Researcher: The target is a nucleotidyl transferase AbiEii/AbiGii toxin family protein from Kouleothrix sp.

Target sequence: MSIPLAATMCVPQPLLAVVRLITDQLRGTPITWAVTGSCALLLQGIPVAVHDIDLRTTATDAYALEALFHGYQKRAVAFARTDRVQSHFGALEINRMQVEIIGDIATSAP

Starting minibinder sequence: QRFSSDDTVWFFLEPPSAGTQTLTAVLESKNGRQATLRLTGPLSMSFAELMRAMRRLVRRFRRRARRQ

Here is the predicted structure of the unmutated complex.
Amino acid sequence: MSIPLAATMCVPQPLLAVVRLITDQLRGTPITWAVTGSCALLLQGIPVAVHDIDLRTTATDAYALEALFHGYQKRAVAFARTDRVQSHFGALEINRMQVEIIGDIATSAP
Amino acid sequence: QRFSSDDTVWFFLEPPSAGTQTLTAVLESKNGRQATLRLTGPLSMSFAELMRAMRRLVRRFRRRARRQ
């Protein structure tokens, strides 16, 4: 059963343009990535509000993403830890859309 | 027209549900054809493991699609 990309026709054009820019730049690279969070739900047809784009990746590829998109850097990728979660985290800003880079997210160690 | 290594591939990781996680790959060929592959695994499986498994599925699918 295919999820038709026709559902993306209901996505706000500024959001879709940013997603397509990201996927075009990532095509042909060995970078491991997936869209997650509310943006992933919306792109698959679930009507939710989207405030940013969340890119799930590995610890190593978080830094590769930073390098590839260096012109859009908002927050440098670095290890970040809260009481609940830890990841290699950074952010881009593309056309006023925040894009979160989330590498190797895990529950925080004590 | 077939699906090739040049095709756009979109990867989506859905929020966890019922103790599992689902990775979806959507392949879009240059002529606009689309194919969807889904892989569901336990939450204990790392993202890297899920992606490696998905990339194997994509390669297998592309091989079969070239023969059709």
């Amino acid at each position: 059963m295919s999820i038709p990309l026709a559902a993306t026709m209901c996505v706000p054009q500024p959001l879709l343009a940013v997603v397509r820019l990201i996927t075009d730049q990532l095509r042909g690279t060995p970078i491991t990535w997936a869209v997650t969070g509310s943006c992933a739900l919306l792109l698959q047809g679930i009507p939710v509000a989207v405030h940013d784009i969340d890119l799930r990746t590995t610890a190593t590829d978080a830094y590769a993403l930073e390098a590839l998109f260096h012109g859009y850097q908002k927050r440098a990728v670095a290890f970040a830890r809260t009481d609940r979660v830890q990841s290699h985290f950074g952010a881009l800003e593309i056309n006023r859309m925040q894009v979160e880079i989330i590498g190797d997210i895990a529950t925080s160690a004590p | 027209q077939r699906f090739s290594s040049d095709d756009t591939v979109w990867f989506f990781l859905e929020p966890p549900s019922a103790g599992t996680q689902t990775l979806t790959a959507v392949l879009e060929s240059k002529n606009g054809r689309q194919a969807t592959l889904r892989l569901t695994g336990p939450l204990s499986m790392s993202f890297a493991e899920l992606m490696r498994a998905m990339r194997r599925l994509v390669r297998r699918f592309r091989r079969r699609a070239r023969r059709q």

Modeller: All the structures and binding outcomes here come from computed models of the complex, not from measurements.

Researcher: What happens in the first trial, when binder Phe47 is changed to Trp?

Modeller: Predicted binding is much weaker. From the binder's helix, Phe47 rests against target Thr32, Trp33, Ala34, Arg56 and Thr57. Trp keeps those neighbours and adds Thr58, so the contacts alone don't explain the loss. Its larger ring may fit the site poorly.

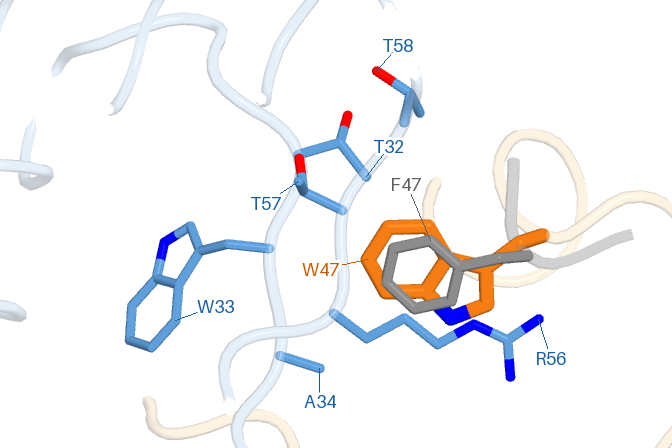
Binder Phe47 to Trp, with the old side chain in gray, the new one in orange and target residues, including Thr32, Trp33 and Arg56, in blue. Throughout, dashed lines are the polar contacts of just the one model drawn; some don't hold up in repeat predictions, and the text doesn't count them.

Researcher: What about Trp10 to Tyr, on the binder's first strand?

Modeller: Computed binding goes up, and this becomes the parent sequence that further mutations build on. Trp lies against target Val19, Arg20 and Thr23, whereas Tyr meets Met1, Ile3 and Thr23. Binder Phe11 also loses contact with target Trp33. The smaller ring may settle more easily beside the target's helix.

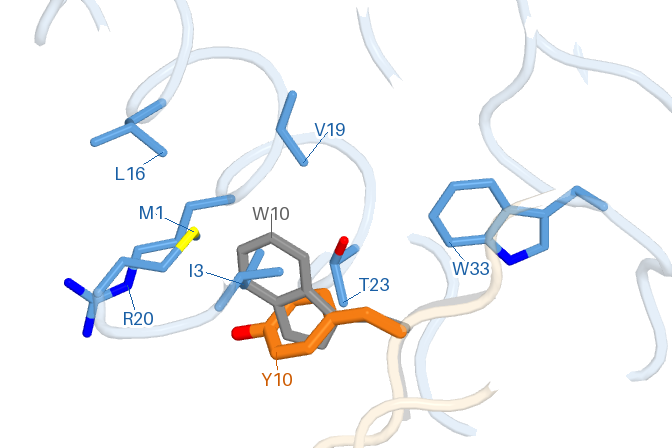
Binder Trp10 to Tyr, with target Met1, Ile3, Val19, Arg20 and Thr23.

Researcher: And Glu28 to Arg together with Phe47 to Trp?

Modeller: That is expected to be a far weaker binder. On the second strand, Glu28 hydrogen-bonds to target Ser2, while Arg only grazes target Leu5. Trp47 keeps the contacts of Phe, but despite some added packing elsewhere, binder Leu13 loses its backbone hydrogen bond to target Val35. Trp47 is already unfavorable alone, so Arg's share is unclear.

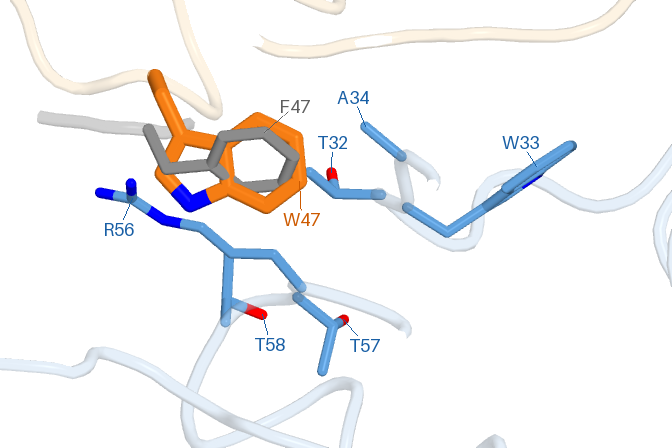
Binder Phe47 to Trp, with target Thr32, Trp33, Ala34 and Arg56.

Researcher: How does Phe47 to Asp fare?

Modeller: Computed binding goes down sharply. Where Phe has a defined seat against target Trp33, Ala34 and their neighbours, the Asp variant cannot be placed reliably on the target at all. A short, charged side chain probably fails to replace the ring's nonpolar packing.

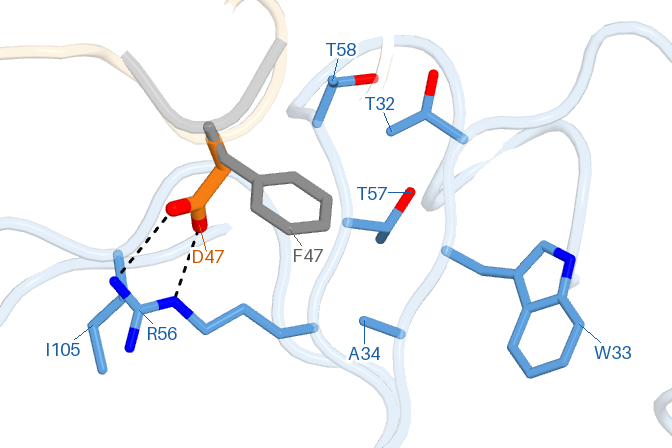
Binder Phe47 to Asp, with target Thr32, Trp33, Ala34 and Arg56.

Researcher: What comes of Tyr10 to Trp with Gln34 to Arg?

Modeller: The pair is predicted to be harmful. The restored Trp lies along target Ser2, Ile3, Pro4 and Thr23 and bonds to the Ser2 backbone. On the third strand, Gln34 hydrogen-bonds to target Ser2 and Ile3, but Arg merely brushes Pro4, Leu5 and Ala6. Both losing those bonds and undoing Tyr10 could contribute.

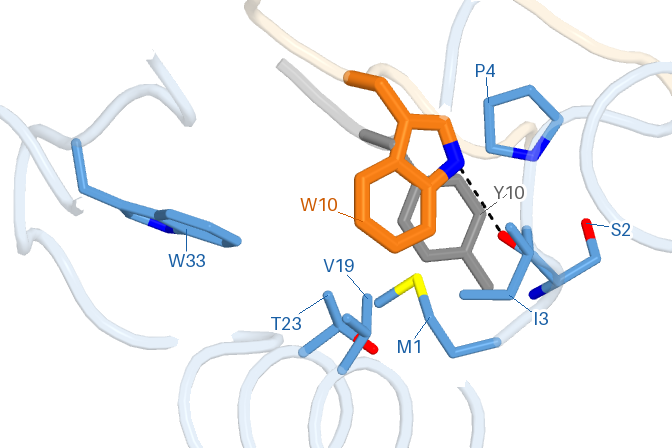
Binder Tyr10 to Trp, with target Ser2, Ile3, Pro4 and Thr23.

Researcher: And Pro15 to Tyr plus Phe47 to Lys?

Modeller: Predicted binding is far weaker. In the parent sequence, loop residue Pro15 skims target Leu41 and Phe47 covers the patch around target Trp33. The variant has no dependable binding arrangement, so its contacts are unknown. As with Asp, burying a charge at position 47 may be costly, though this trial doesn't isolate Lys.

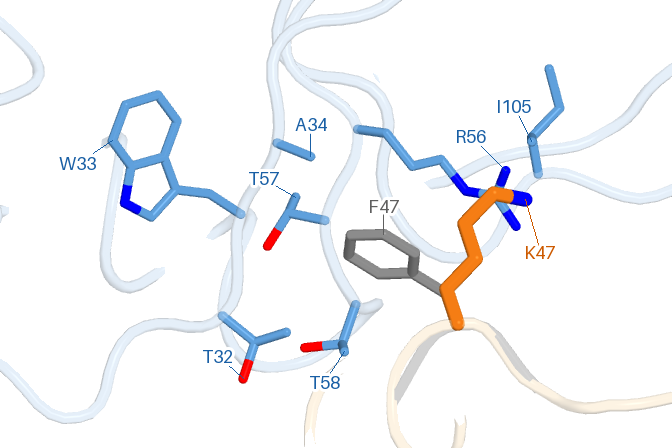
Binder Phe47 to Lys, overlaid on the parent's pose, with target Thr32, Trp33 and Arg56.

Researcher: What about binder Thr36 to Val with Phe47 to Met?

Modeller: Together they are computed to be favorable, and both enter the parent sequence. Position 36, on the third strand, has no lasting target contact as Thr or Val. Met, nonpolar and flexible, meets the same residues as Phe. Binder Tyr10 gains packing with target Val19 and a hydrogen bond to Arg20, and binder Thr8 reaches target Thr23. Neither mutation can be credited alone.

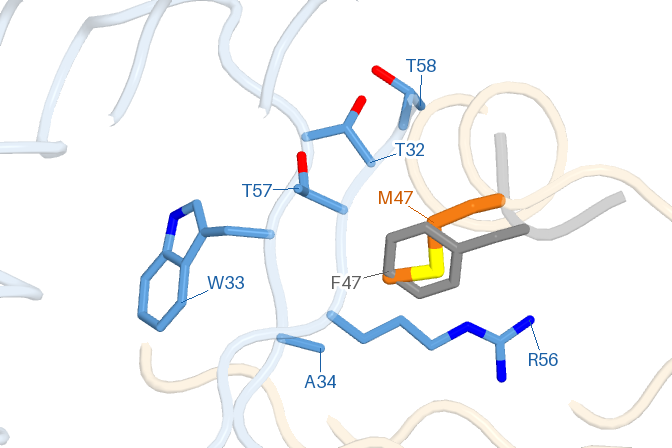
Binder Phe47 to Met, with target Thr32, Trp33, Ala34, Arg56 and Thr57.

Researcher: How do Val26 to Glu and Arg55 to Leu turn out?

Modeller: Computed binding drops steeply. Val26, on the second strand, touches target Leu5, and Arg55, on the helix, hydrogen-bonds to the backbone of target Thr29, Pro30 and Ile31. No trustworthy pose emerges for the variant. Glu puts charge at a nonpolar contact and Leu's side chain cannot donate hydrogen bonds, so either could be responsible.

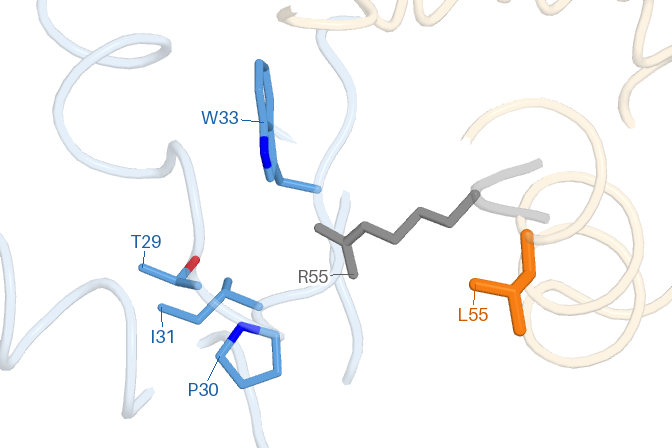
Binder Arg55 to Leu, overlaid on the parent's pose, with target Thr29, Pro30 and Ile31.

Researcher: And Pro15 to Tyr by itself?

Modeller: It is predicted to be harmless, with no clear gain, so Pro stays. A faint contact with target Leu41 gives way to a hydrogen bond to target Arg56. Binder Glu14 also bonds to target Gln44, while binder Val26 leaves target Leu5. This tolerance points to Lys47 as the likely problem in the earlier pair.

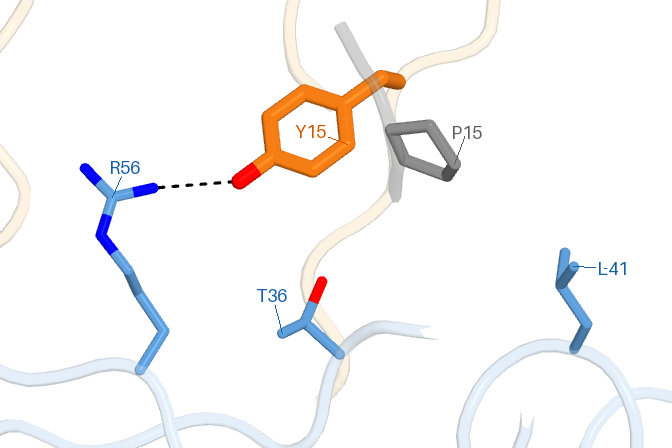
Binder Pro15 to Tyr, with target Thr36, Leu41 and Arg56.

Researcher: What does Leu13 to Tyr with Met47 to Phe do?

Modeller: Predicted binding is about the same, and neither is kept. On the first strand, Tyr retains Leu's backbone bonds to target Val35 and Thr36, adding packing against Thr36 and a hydrogen bond to Arg56. Phe matches Met's contacts. However, binder Phe11 and Met51 lose target Trp33, and binder Thr8 loses target Thr23, perhaps offsetting the gains.

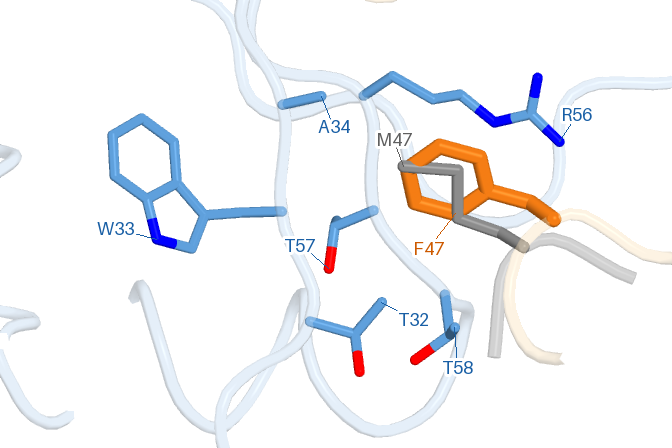
Binder Met47 to Phe, with target Thr32, Trp33, Ala34 and Arg56.

Researcher: And Leu13 to Met with Arg55 to Glu?

Modeller: This is expected to be a much weaker binder. Met13 preserves the backbone bonds and adds contact with target Ala34, but Glu55 loses Arg's hold on the target loop from Thr29 to Ile31. Packing on target Trp33 also thins. Glu cannot donate hydrogen bonds to backbone carbonyls, making it the likelier cause, although the mutations aren't separated.

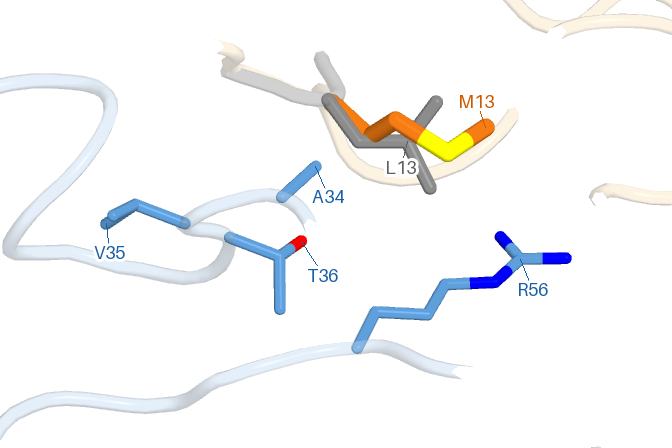
Binder Leu13 to Met, with target Ala34, Val35, Thr36 and Arg56.

Researcher: What about Asp7 to Ser with Leu13 to Tyr?

Modeller: Predicted binding is stronger, and both are carried forward. Loop position 7 only grazes target Arg27 as either residue. Tyr13 keeps the backbone bonds and the contact with target Arg56, and its ring also covers target Thr36, while binder Met47 loses target Ala34. The broader ring may help, but Tyr13 brings no net gain when paired with Phe47, so the credit stays with the pair.

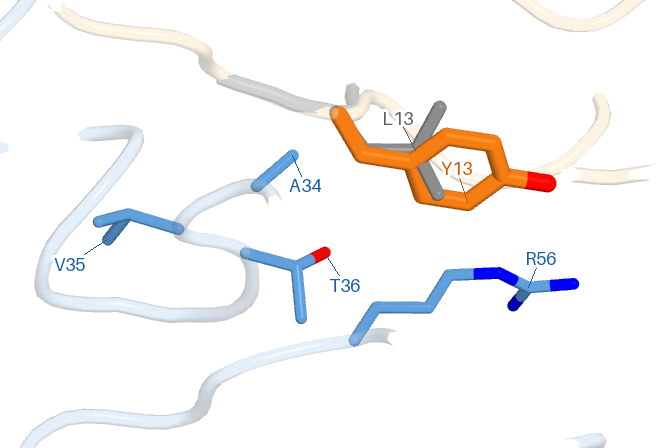
Binder Leu13 to Tyr, with target Ala34, Val35, Thr36 and Arg56.

Researcher: How does Thr8 to Lys compare with that parent sequence?

Modeller: Computed binding is essentially unchanged, so Thr remains. This first-strand position trades a hydrogen bond to target Arg27 for a salt bridge with target Asp24. One polar contact seems to be worth about as much as the other.

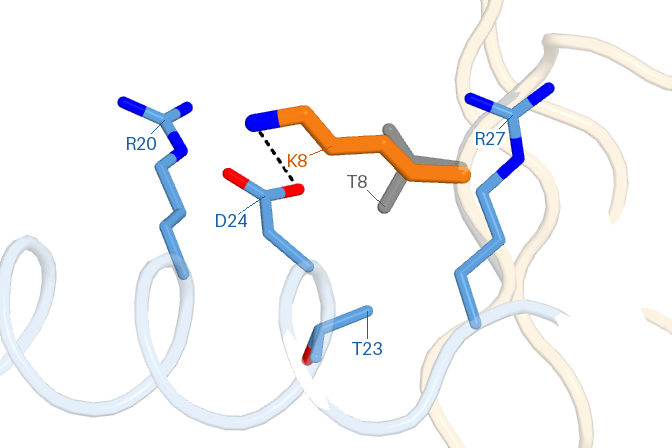
Binder Thr8 to Lys, with target Arg20, Thr23, Asp24 and Arg27.

Researcher: And Glu28 to Trp with Arg55 to Trp?

Modeller: They are computed to be strongly unfavorable. In the current parent sequence, Glu28 forms a salt bridge with target Arg20, which Trp exchanges for packing against target Ile3. Trp55 makes no persistent contact where Arg bonds to the target loop. Bulky rings apparently cannot replace these polar interactions, though each mutation's share is unknown.

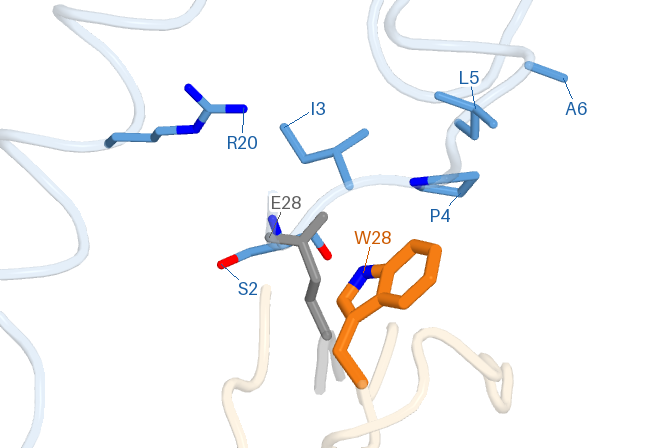
Binder Glu28 to Trp, with target Ile3, Leu5 and Arg20.

Researcher: What happens with Pro16 to Ala?

Modeller: It is predicted to be neutral and isn't adopted. Neither residue engages the target steadily from this binder loop, which fits the lack of effect.

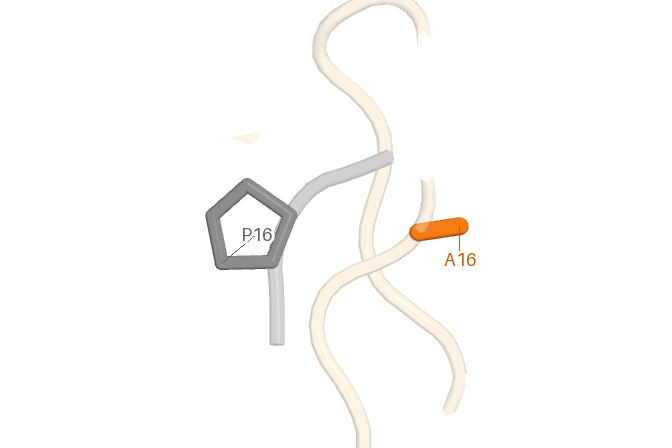
Binder Pro16 to Ala, with no target residue near enough to be drawn.

Researcher: And Glu14 to Gln with Met47 to Leu?

Modeller: Computed binding holds about level, and the parent sequence stands. Glu14, on the first strand, has only a marginal contact with target Gln44, which the mutation removes. Leu47 keeps Met's packing against target Thr32 and Arg56 and adds Thr57, suggesting that another medium-sized nonpolar side chain suits the site.

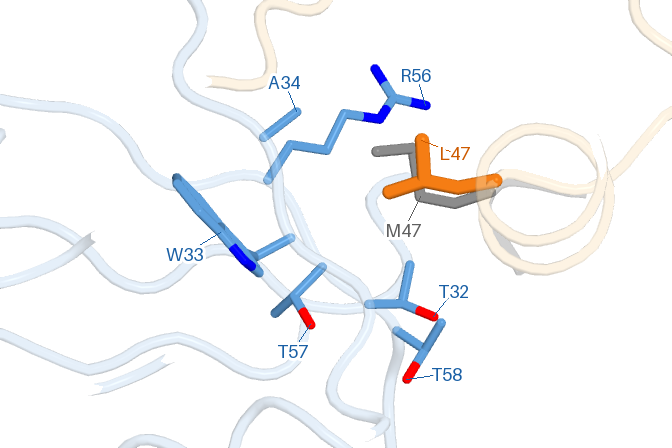
Binder Met47 to Leu, with target Thr32, Arg56 and Thr57.

Researcher: What about Leu23 to Tyr with Ala48 to Gln?

Modeller: Predicted binding is weaker. On the second strand, Leu23 scarcely reaches target Ala34, whereas Tyr rests on it and bonds to the backbone of target Trp33. On the helix, Gln48 turns Ala's light touch on target Thr58 into packing. These added contacts don't explain the decline.

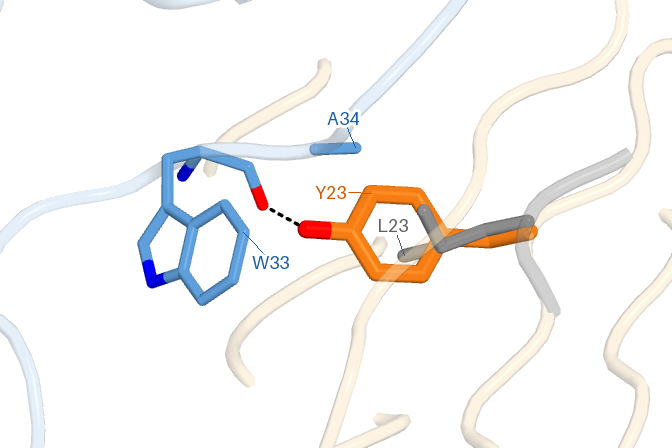
Binder Leu23 to Tyr, with target Trp33 and Ala34.

Researcher: Which design is best overall?

Modeller: The one carrying Asp7 to Ser, Trp10 to Tyr, Leu13 to Tyr, Thr36 to Val and Phe47 to Met. It is expected to be a much stronger binder than the starting design, and its interface is modelled with confidence.

Final sequence: QRFSSDSTVYFFYEPPSAGTQTLTAVLESKNGRQAVLRLTGPLSMSMAELMRAMRRLVRRFRRRARRQ

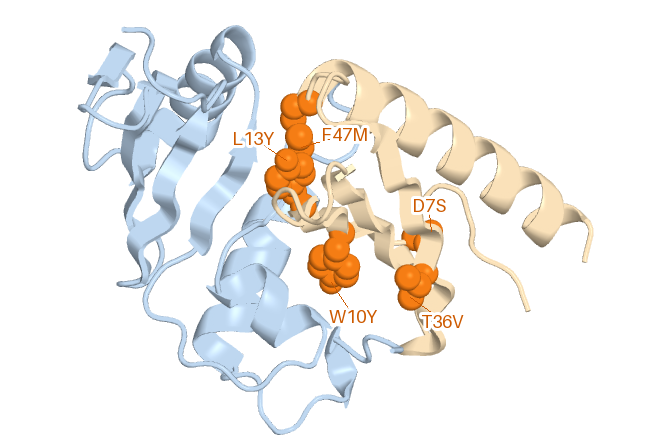
The whole final complex, with the target in pale blue, the binder in pale orange and side chains that differ from the start as orange spheres.

Researcher: So what does this target want from a binder?

Modeller: The predictions favor a strand that pairs with target Val35 through the backbone of binder positions 11 and 13, with aromatic side chains along it. Tyr is preferred to Trp at position 10, beside target Val19, Arg20 and Thr23, and Tyr13 fits over target Thr36 and Arg56. Binder Phe11 covers target Trp33 and Ala34, and binder Phe12 sits among target Leu5, Val35, Ala40 and Leu43, though neither Phe is varied.

On the helix, they favor a moderately sized nonpolar residue at position 47, such as Met, Leu or Phe, and Arg55 to bond with the target backbone from Thr29 to Ile31. Binder Glu28 complements target Arg20.

They argue against Trp or a charge at position 47. Replacing binder Arg55, Glu28 or Val26 also looks risky, although that evidence comes only from paired mutations. Extra contacts at the edge of the interface do not by themselves strengthen predicted binding.